Biochemist: The target is a thioredoxin family protein from a Chloroflexota bacterium, and the binder is a nanobody. Every statement about binding here is inferred by computation; none of it has been observed in an experiment.
Target sequence: MRVELLWSAGCPHAREARALVDEVARALRLSPRVAEIAVEDEAAGRRLCFPGSPTIRVDGVDVEPGWEPCSDCTPRCRVYSTPAGLSGLPERGWVERALRSAAP
Starting nanobody sequence: QVQLVESGGGVVQPGRSLRLSCAASGSDGYILNMGWYRQAPGKQRELVASIISGTGRTNYADSVKGRFTISRDNSKNTMYLQMNSLKPEDTAVYYCYADVLIETDETPEILKLYWGQGTQVTVSS

Modelled complex:
């Protein structure tokens, strides 16, 4: 399986998102290939369907439940609506479910 | 290095169809996403359609939705654009592209954008 971490330099939390992926993968005894992908211009954002920084995908699928293609796929800082409120990071449980679902 | 070779362009009458192909060769990395841009005379290059590896999720420009279909055959490393109900406004040079993750000893991986040389599509009566 491949995990894709898409991020923009002007936005926080890329390092925290990477740490979250690493922590969950370790807890599940998985060794996913993690690609860190900088998205710095609007054209790249559109081509990659990038909804904002940071974005975590497992085999191309966003970890946020019910995520739909963005209408404005440009480099920007992403805000997640979580049960605990607004966050710059996806929920740990979303990452866990995504990794379990992609695991052999 | 990834090389992209387009084919399938030509001159057709309005309402007809064309199928473009883009064959990718080389083994420098992982093709994250492929797609098509087009450029009409005097206009900026615009994204027409894209397809993401893995899920095969597609995206289309509003001007081609319902008429164009992008697909990918991973066994042949080839991407297709089926263009139906062609209009004079679709006249352009169509460029295949690929966003490729280049594996290095360094992290993060480098994302490189590769382009084909373009294929002319002309829709004229």
């Amino acid at each position: 399986m491949r995990v894709e971490l898409l991020w923009s330099a002007g936005c926080p939390h890329a390092r925290e998102a990477r740490a979250l992926v690493d922590e969950v993968a370790r807890a599940l005894r998985l060794s996913p290939r993690v690609a860190e992908i900088a998205v710095e211009d609007e054209a790249a954002g559109r081509r990659l369907c990038f909804p904002g920084s940071p974005t975590i995908r497992v085999d191309g699928v966003d970890v946020e439940p019910g995520w739909e293609p963005c209408s404005d796929c440009t480099p920007r800082c992403r805000v997640y609506s979580t049960p605990a409120g607004l966050s710059g990071l996806p929920e740990r449980g979303w990452v866990e479910r995504a990794l379990r679902s992609a695991a052999p | 290095q990834v090389q992209l070779v387009e084919s399938g362009g030509g001159v057709v009458q309005p309402g007809r169809s064309l199928r473009l192909s883009c064959a990718a060769s080389g083994s420098d990395g992982y093709i994250l996403n492929m797609g098509w841009y087009r450029q009409a005379p005097g206009k900026q290059r615009e994204l027409v359609a894209s397809i993401i590896s893995g899920t095969g999720r597609t995206n289309y420009a509003d001007s081609v939705k319902g008429r164009f279909t992008i697909s990918r055959d991973n066994s042949k490393n080839t991407m297709y654009l089926q263009m139906n109900s062609l209009k004079p406004e679709d006249t352009a040079v169509y460029y295949c592209y690929a966003d490729v993750l280049i594996e290095t000893d360094e992290t993060p991986e480098i994302l490189k954008l590769y382009w084909g040389q373009g294929t002319q599509v002309t829709v004229s009566s």

Biochemist: Counting residues straight along each chain, take the starting nanobody as the reference. The first design has three mutations in CDR3: D to Y at position 99, L to A at position 101 and E to R at position 103. How does it fare?

Structural biologist: It is expected to hurt binding badly, so the reference stays. In the reference, the binder's D99 forms a salt bridge with the target's R47, L101 rests against I37 and E103 lies against R33. The new design has no reliably predicted pose, so its contacts can't be compared. One likely factor is charge: two acids facing target arginines are gone, and one has become an arginine. The three mutations can't be separated here.

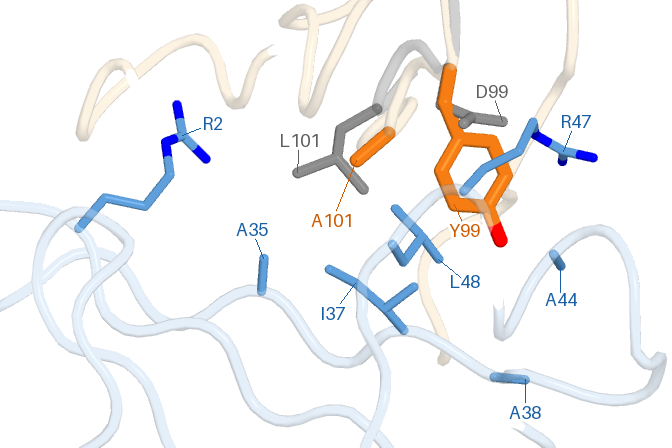
Close-up of D99Y and L101A laid onto the earlier design's pose, with the old side chains gray, the new ones orange and the target's residues, including I37, R47 and L48, blue. The close-ups each come from a single predicted structure, whose polar contacts are dashed; the description keeps to bonds found in a majority of the models.

Biochemist: Next is a single mutation in CDR2, I to L at position 52. What does swapping one greasy side chain for another do?

Structural biologist: No clear change is expected, and the reference is kept. I52 sits against the target's C49; L52 touches C49 and also L48. The two side chains are alike in size and both hydrophobic, which probably explains why the prediction hardly moves.

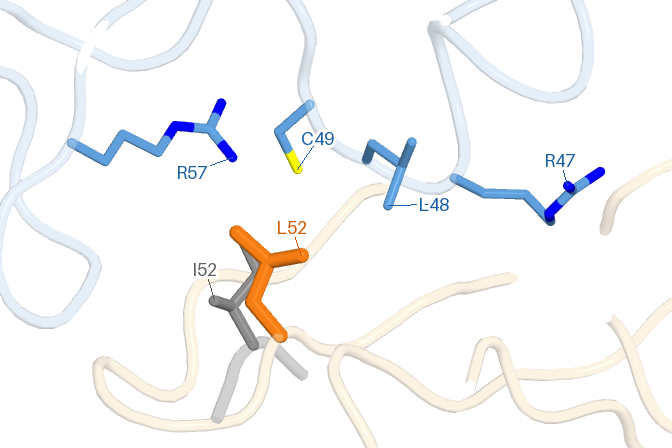
Close-up of I52L, with the target's R47, L48, C49 and R57.

Biochemist: Now D to N at position 99 alone. The size is nearly the same, but the negative charge goes. Does that matter?

Structural biologist: It is expected to hurt a great deal, and the mutation is not carried forward. D99 pairs with the positive R47 in the reference, whereas the model can't place the N99 design with confidence. Since shape barely changes, the lost charge is the likeliest reason.

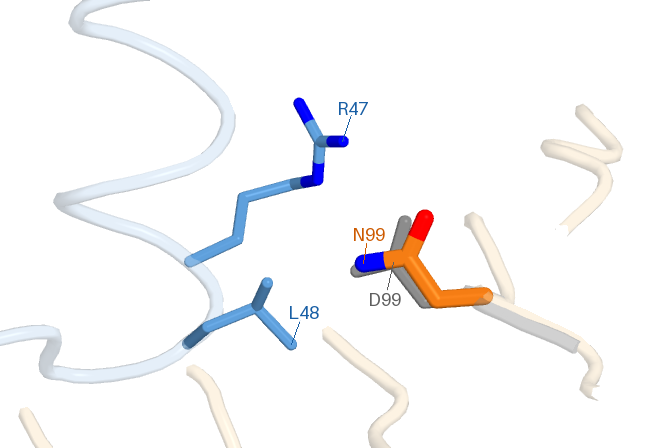
Close-up of D99N laid onto the earlier design's pose, with the target's R47 and L48.

Biochemist: Further along CDR3, E to A at position 109 removes another acid. What happens there?

Structural biologist: This one is expected to help, and E109A joins the reference. E109 makes salt bridges with the target's R2 and R33 and lies against A35. A109 gives those up, and its backbone pairs with the backbone of E36 instead. Nearby, the binder's L32 gains contact with I37, while P108 moves from E36 to A38. Losing two salt bridges would normally look costly, and the contacts don't explain why the prediction improves.

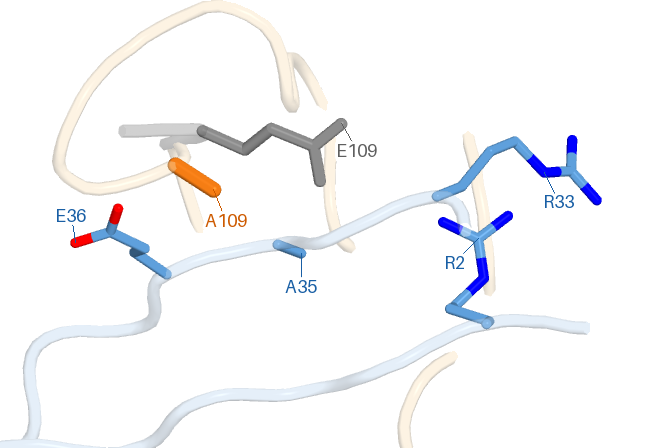
Close-up of E109A, with the target's R2, R33, A35 and E36.

Biochemist: With A109 in place, consider I to L at position 52 on the new reference. Does the changed background alter the result?

Structural biologist: It is expected to make no real difference, so I52 stays. In this reference I52 touches L48, and L52 reaches both L48 and C49. Two hydrogen bonds also appear: Y37 to R47, and the N59 side chain to the backbone of R46. Those extras don't shift the prediction noticeably, which fits two similar hydrophobic side chains doing much the same job.

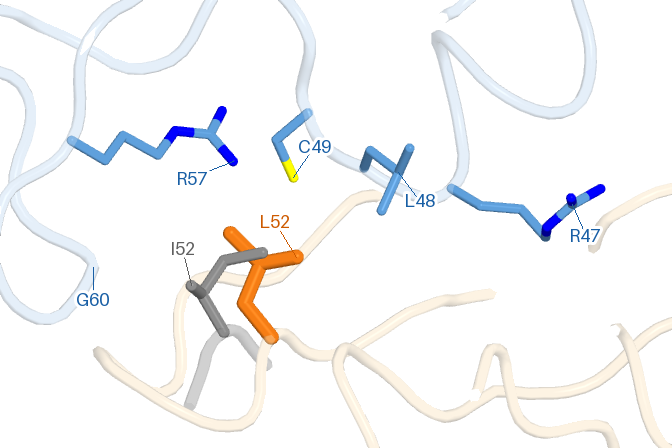
Close-up of I52L in the design carrying A109, with the target's R47, L48, C49, R57 and G60.

Biochemist: The following design combines I to L at position 52 with G to A at position 54, also in CDR2, and E to D at position 103 in CDR3. What does the set do?

Structural biologist: Together they are expected to help, and all three enter the reference. L52 touches L48 and C49. G54 only grazes D59, while A54 lightly meets D59 and G60. At 103, neither acid holds a lasting contact with the target in these models. The Y37 and N59 hydrogen bonds appear here too, although L32 loses its contacts with E4 and I37. Because I52L alone makes no clear difference on this same background, the gain probably needs G54A, E103D or the combination; nothing separates them further.

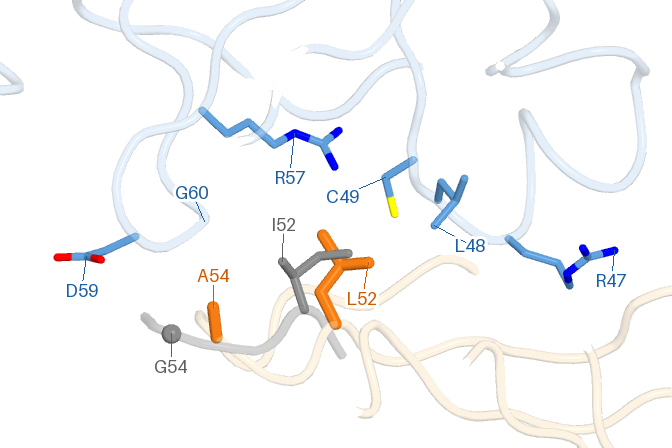
Close-up of I52L and G54A, with the target's R47, L48, C49, R57, D59 and G60.

Biochemist: Now a pair: Y to I at position 30 in CDR1, and L to T at position 52. How does the reference compare?

Structural biologist: The pair is expected to hurt, so the reference keeps Y30 and L52. Position 30 touches the target's R2 with either side chain. T52, however, holds no lasting contact, where L52 rests on L48 and C49. The binder's L47 and S50 also lose contacts with R47, while D99 gains one with L48. The smaller, more polar threonine may suit that greasy spot poorly, but the two mutations came together, so the blame can't be fixed.

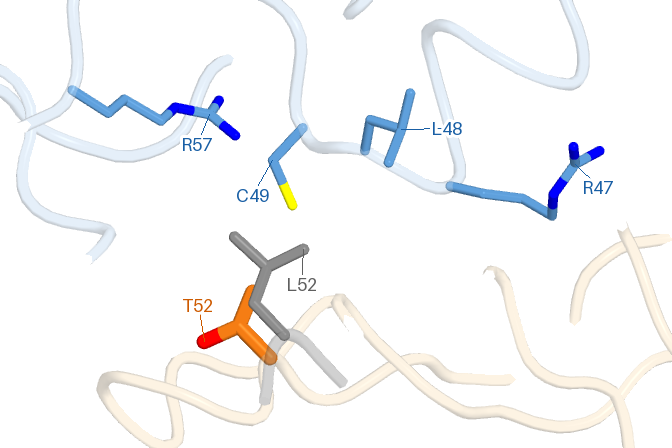
Close-up of L52T, with the target's R47, L48, C49 and R57.

Biochemist: What about L to W at position 113, near the end of CDR3?

Structural biologist: It is expected to hurt severely, and the mutation is dropped. L113 lies against the target's R47. With W113, the prediction settles on no dependable pose. Tryptophan is much bulkier than leucine, so lack of room is a reasonable guess, though without a pose it can't be checked.

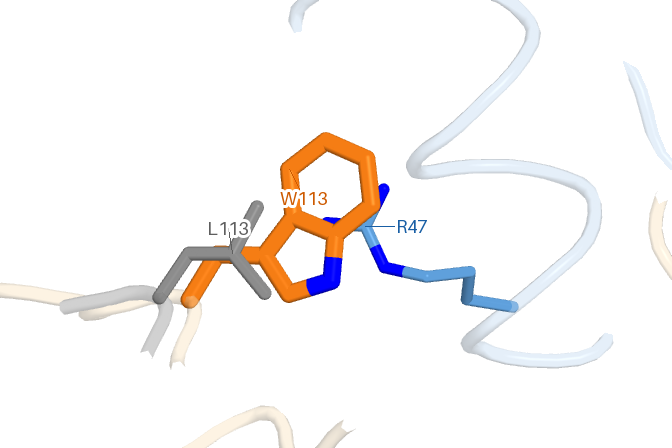
Close-up of L113W, with the target's R47.

Biochemist: Another pair: R to Y at position 57 in CDR2, and P to G at position 108 in CDR3. What do they do?

Structural biologist: Binding is expected to improve, and both join the reference. R57 rests on the target's W67 and P69, and Y57 covers the same two residues. P108 touches W7 and A38; G108 instead makes a backbone hydrogen bond to R33. L32 regains E4, A54 settles on G60 and L101 reaches A35, while S50 loses R47 and T55 loses G60. An aromatic ring is a natural partner for tryptophan and proline, which may favor Y57, but the share due to each mutation is unknown.

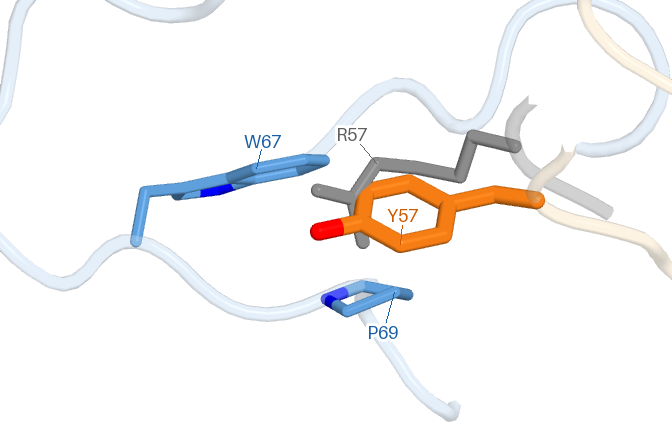
Close-up of R57Y, with the target's W67 and P69.

Biochemist: Then K to R at position 112, one positive side chain for another?

Structural biologist: No meaningful change is expected, and K112 stays. Neither side chain has a steady contact with the target, and the charge is the same, so there is little reason for the prediction to move.

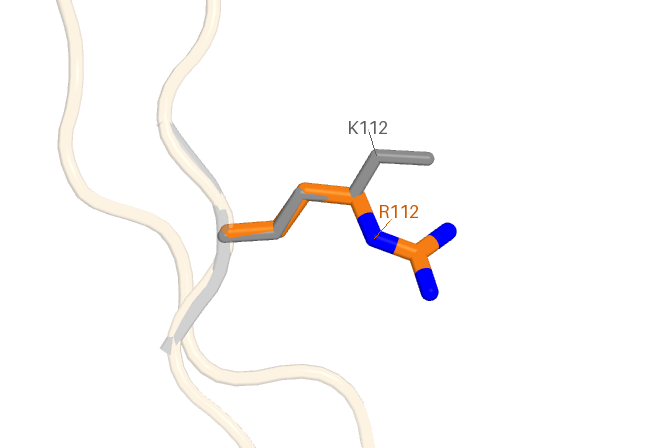
Close-up of K112R, with no target residue near enough to be drawn.

Biochemist: And I to V at position 102, also in CDR3?

Structural biologist: That is expected to leave binding about where it was, so I102 is retained. Both side chains are hydrophobic, and neither touches the target steadily.

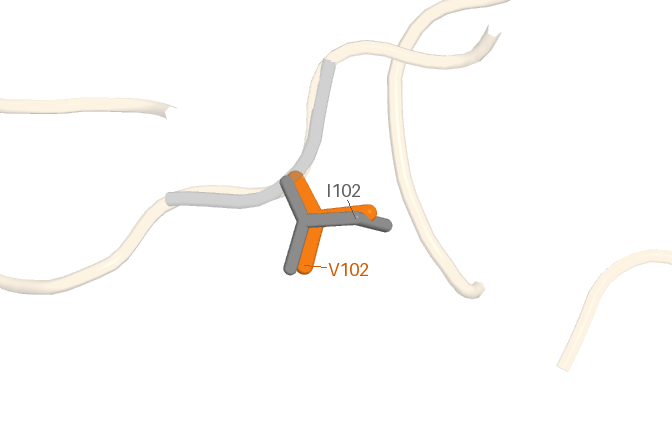
Close-up of I102V, with no target residue near enough to be drawn.

Biochemist: The next design changes A to L at position 54 and D to K at position 103. What follows?

Structural biologist: A large loss is expected, and neither mutation is kept. In the current reference, D103 makes salt bridges with the target's R2 and R33. K103 puts a positive charge close to R33 instead, and that repulsion is the likeliest problem. L54 actually touches more than A54 does, meeting D59 as well as G60. Elsewhere S50 and T55 regain contacts, but L32 loses E4, L101 loses A35 and D105 loses a backbone hydrogen bond to R33. With two mutations at once, A54L can't be cleared of blame.

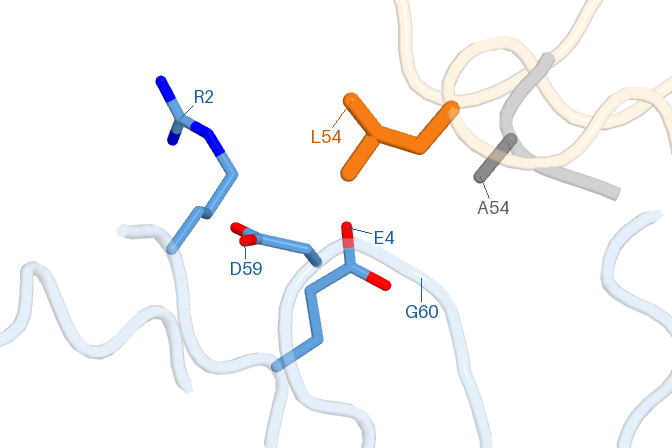
Close-up of A54L, with the target's R2, E4, D59 and G60.

Biochemist: In CDR1, consider L to N at position 32, trading a greasy side chain for a polar one.

Structural biologist: It is expected to help, and N32 enters the reference. L32 rests on the target's E4 and L48, while N32 makes a hydrogen bond to E4. The binder's N33 also gains contact with R47, and L101 moves from A35 to E4. A polar side chain probably suits the charged E4 better than leucine does, and here the mutation stands alone.

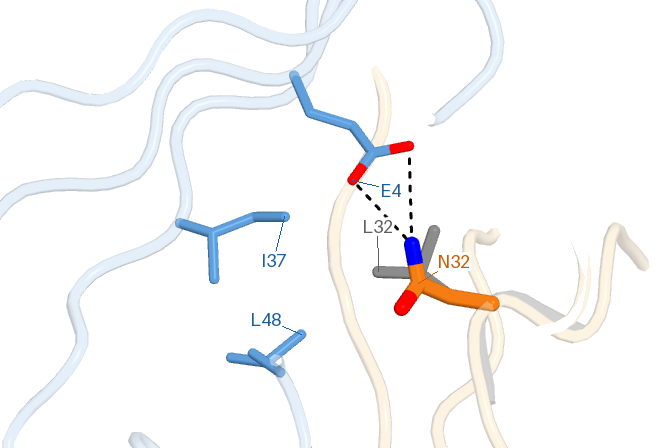
Close-up of L32N, with the target's E4, I37 and L48.

Biochemist: Three together now: T to I at position 55 and N to D at position 59 in CDR2, with L to F at position 111 in CDR3. How do they do?

Structural biologist: They are expected to hurt badly, so the reference is unchanged. There, T55 makes only slight contact with G60 and V61, the N59 side chain hydrogen-bonds to the backbone of R46, and L111 sits on I37 and L48. The new design yields no trustworthy pose. The larger phenylalanine may crowd its pocket, but any of the three could be responsible.

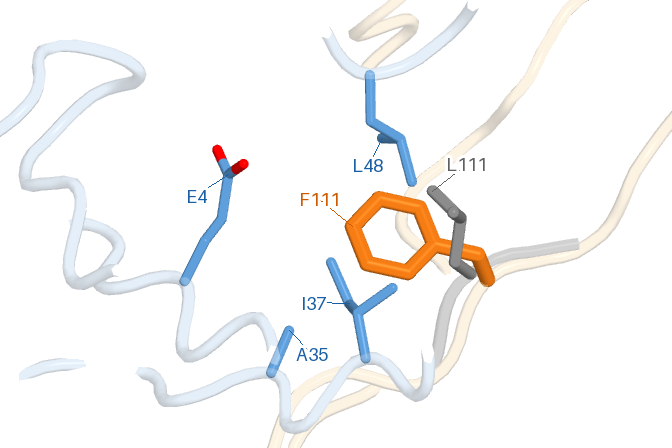
Close-up of L111F laid onto the earlier design's pose, with the target's E4, A35, I37 and L48.

Biochemist: What about T to K at position 107 in CDR3?

Structural biologist: Little or no change is expected, and T107 remains. Its backbone pairs with the backbone of the target's V34, and K107 keeps that pairing while its side chain touches S31. The main contact belongs to the backbone, which may be why the side chain matters so little.

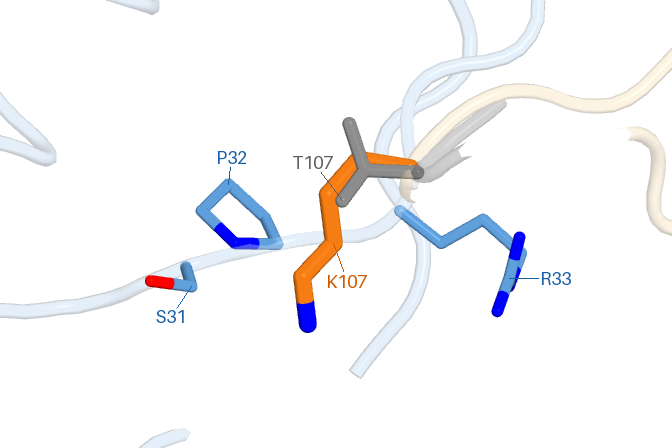
Close-up of T107K, with the target's S31, P32 and R33.

Biochemist: And T to S at position 104?

Structural biologist: It is expected to be neutral, so T104 is kept. Both are small and polar, and neither has a lasting contact with the target.

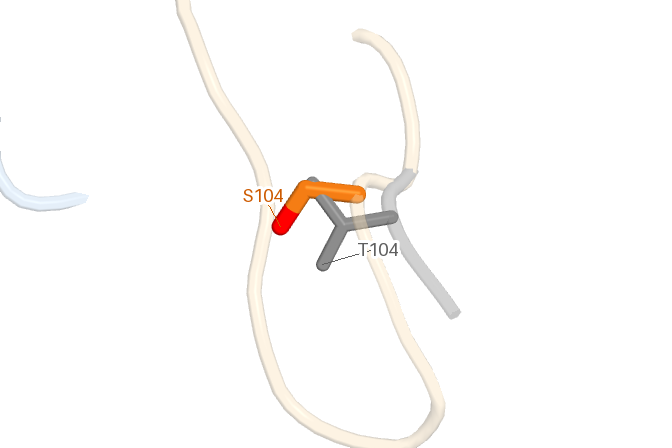
Close-up of T104S, with no target residue near enough to be drawn.

Biochemist: Take L to E at position 111, by itself. The target's R47 is close by. Does an acid work there?

Structural biologist: It is expected to hurt greatly, and L111 stays. E111 does form a salt bridge with R47 and still touches L48, but it loses I37, and the whole pose shifts. N32 gives up E4 for the backbone of R47, and Y37 loses its hydrogen bond to R47. Putting a charge where leucine met hydrophobic residues is the likely cost, one that the new salt bridge doesn't repay.

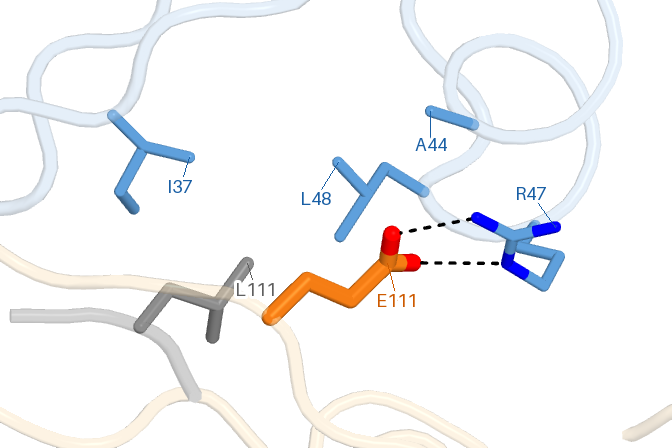
Close-up of L111E, with the target's I37, A44, R47 and L48.

Biochemist: Then T to I at position 104, this time a greasy side chain?

Structural biologist: No clear change is expected, and T104 remains. Neither side chain touches the target steadily. L101 gains contact with R2, while E106 and G108 lose backbone hydrogen bonds to R33, yet the prediction stays level. The contacts don't show why those losses go unpunished.

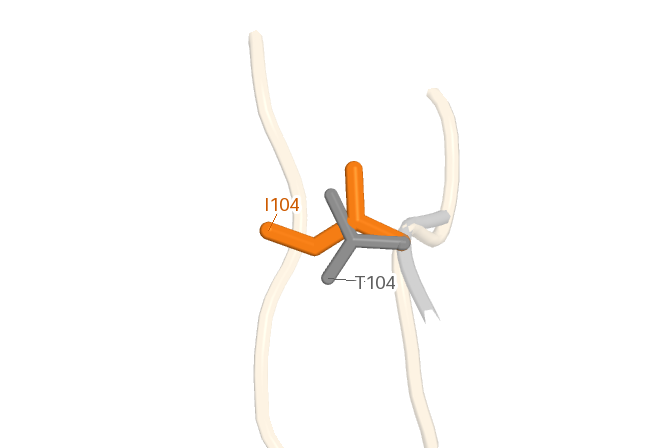
Close-up of T104I, with no target residue near enough to be drawn.

Biochemist: Which design ends up as the best, then?

Structural biologist: The one that gained L32N. It also carries E109A, I52L, G54A, E103D, R57Y and P108G, and it is predicted to bind far better than the starting nanobody.
Best design sequence: QVQLVESGGGVVQPGRSLRLSCAASGSDGYINNMGWYRQAPGKQRELVASILSATGYTNYADSVKGRFTISRDNSKNTMYLQMNSLKPEDTAVYYCYADVLIDTDETGAILKLYWGQGTQVTVSS

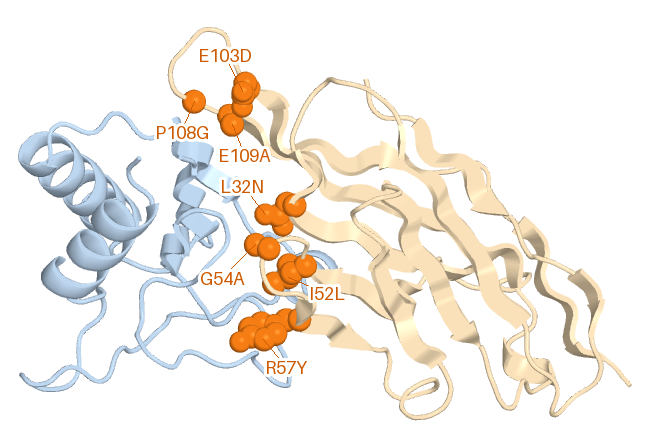
The whole final complex, with the target pale blue, the binder pale orange and the side chains that differ from the start shown as orange spheres.

Biochemist: So what does this target want from a binder?

Structural biologist: The predictions favor matching its arginines with well-placed acids. Keep D99 opposite R47: even asparagine there is expected to cost a lot. At 103, an acid near R2 and R33 looks best; arginine and lysine both appear in designs expected to fail badly, though always beside other mutations. More acid isn't always better, since alanine is preferred to glutamate at 109.

Biochemist: And the greasy contacts?

Structural biologist: Keep leucine at 111, against I37 and L48. Glutamate is strongly disfavored there, and phenylalanine is suspect but was never tested alone. Keep leucine at 113 too, and avoid tryptophan. At 52, isoleucine and leucine serve equally well near L48 and C49, while threonine is doubtful.

Biochemist: What about the remaining contact positions?

Structural biologist: Asparagine at 32 suits E4 better than leucine does. Tyrosine at 57, over W67 and P69, and glycine at 108 arrived together in a predicted gain, so each is a reasonable choice rather than a proven one. The same caution applies to the small alanine at 54, beside G60. Positions 102, 104, 107 and 112 tolerate the swaps tried, so they are poor places to look for large predicted gains.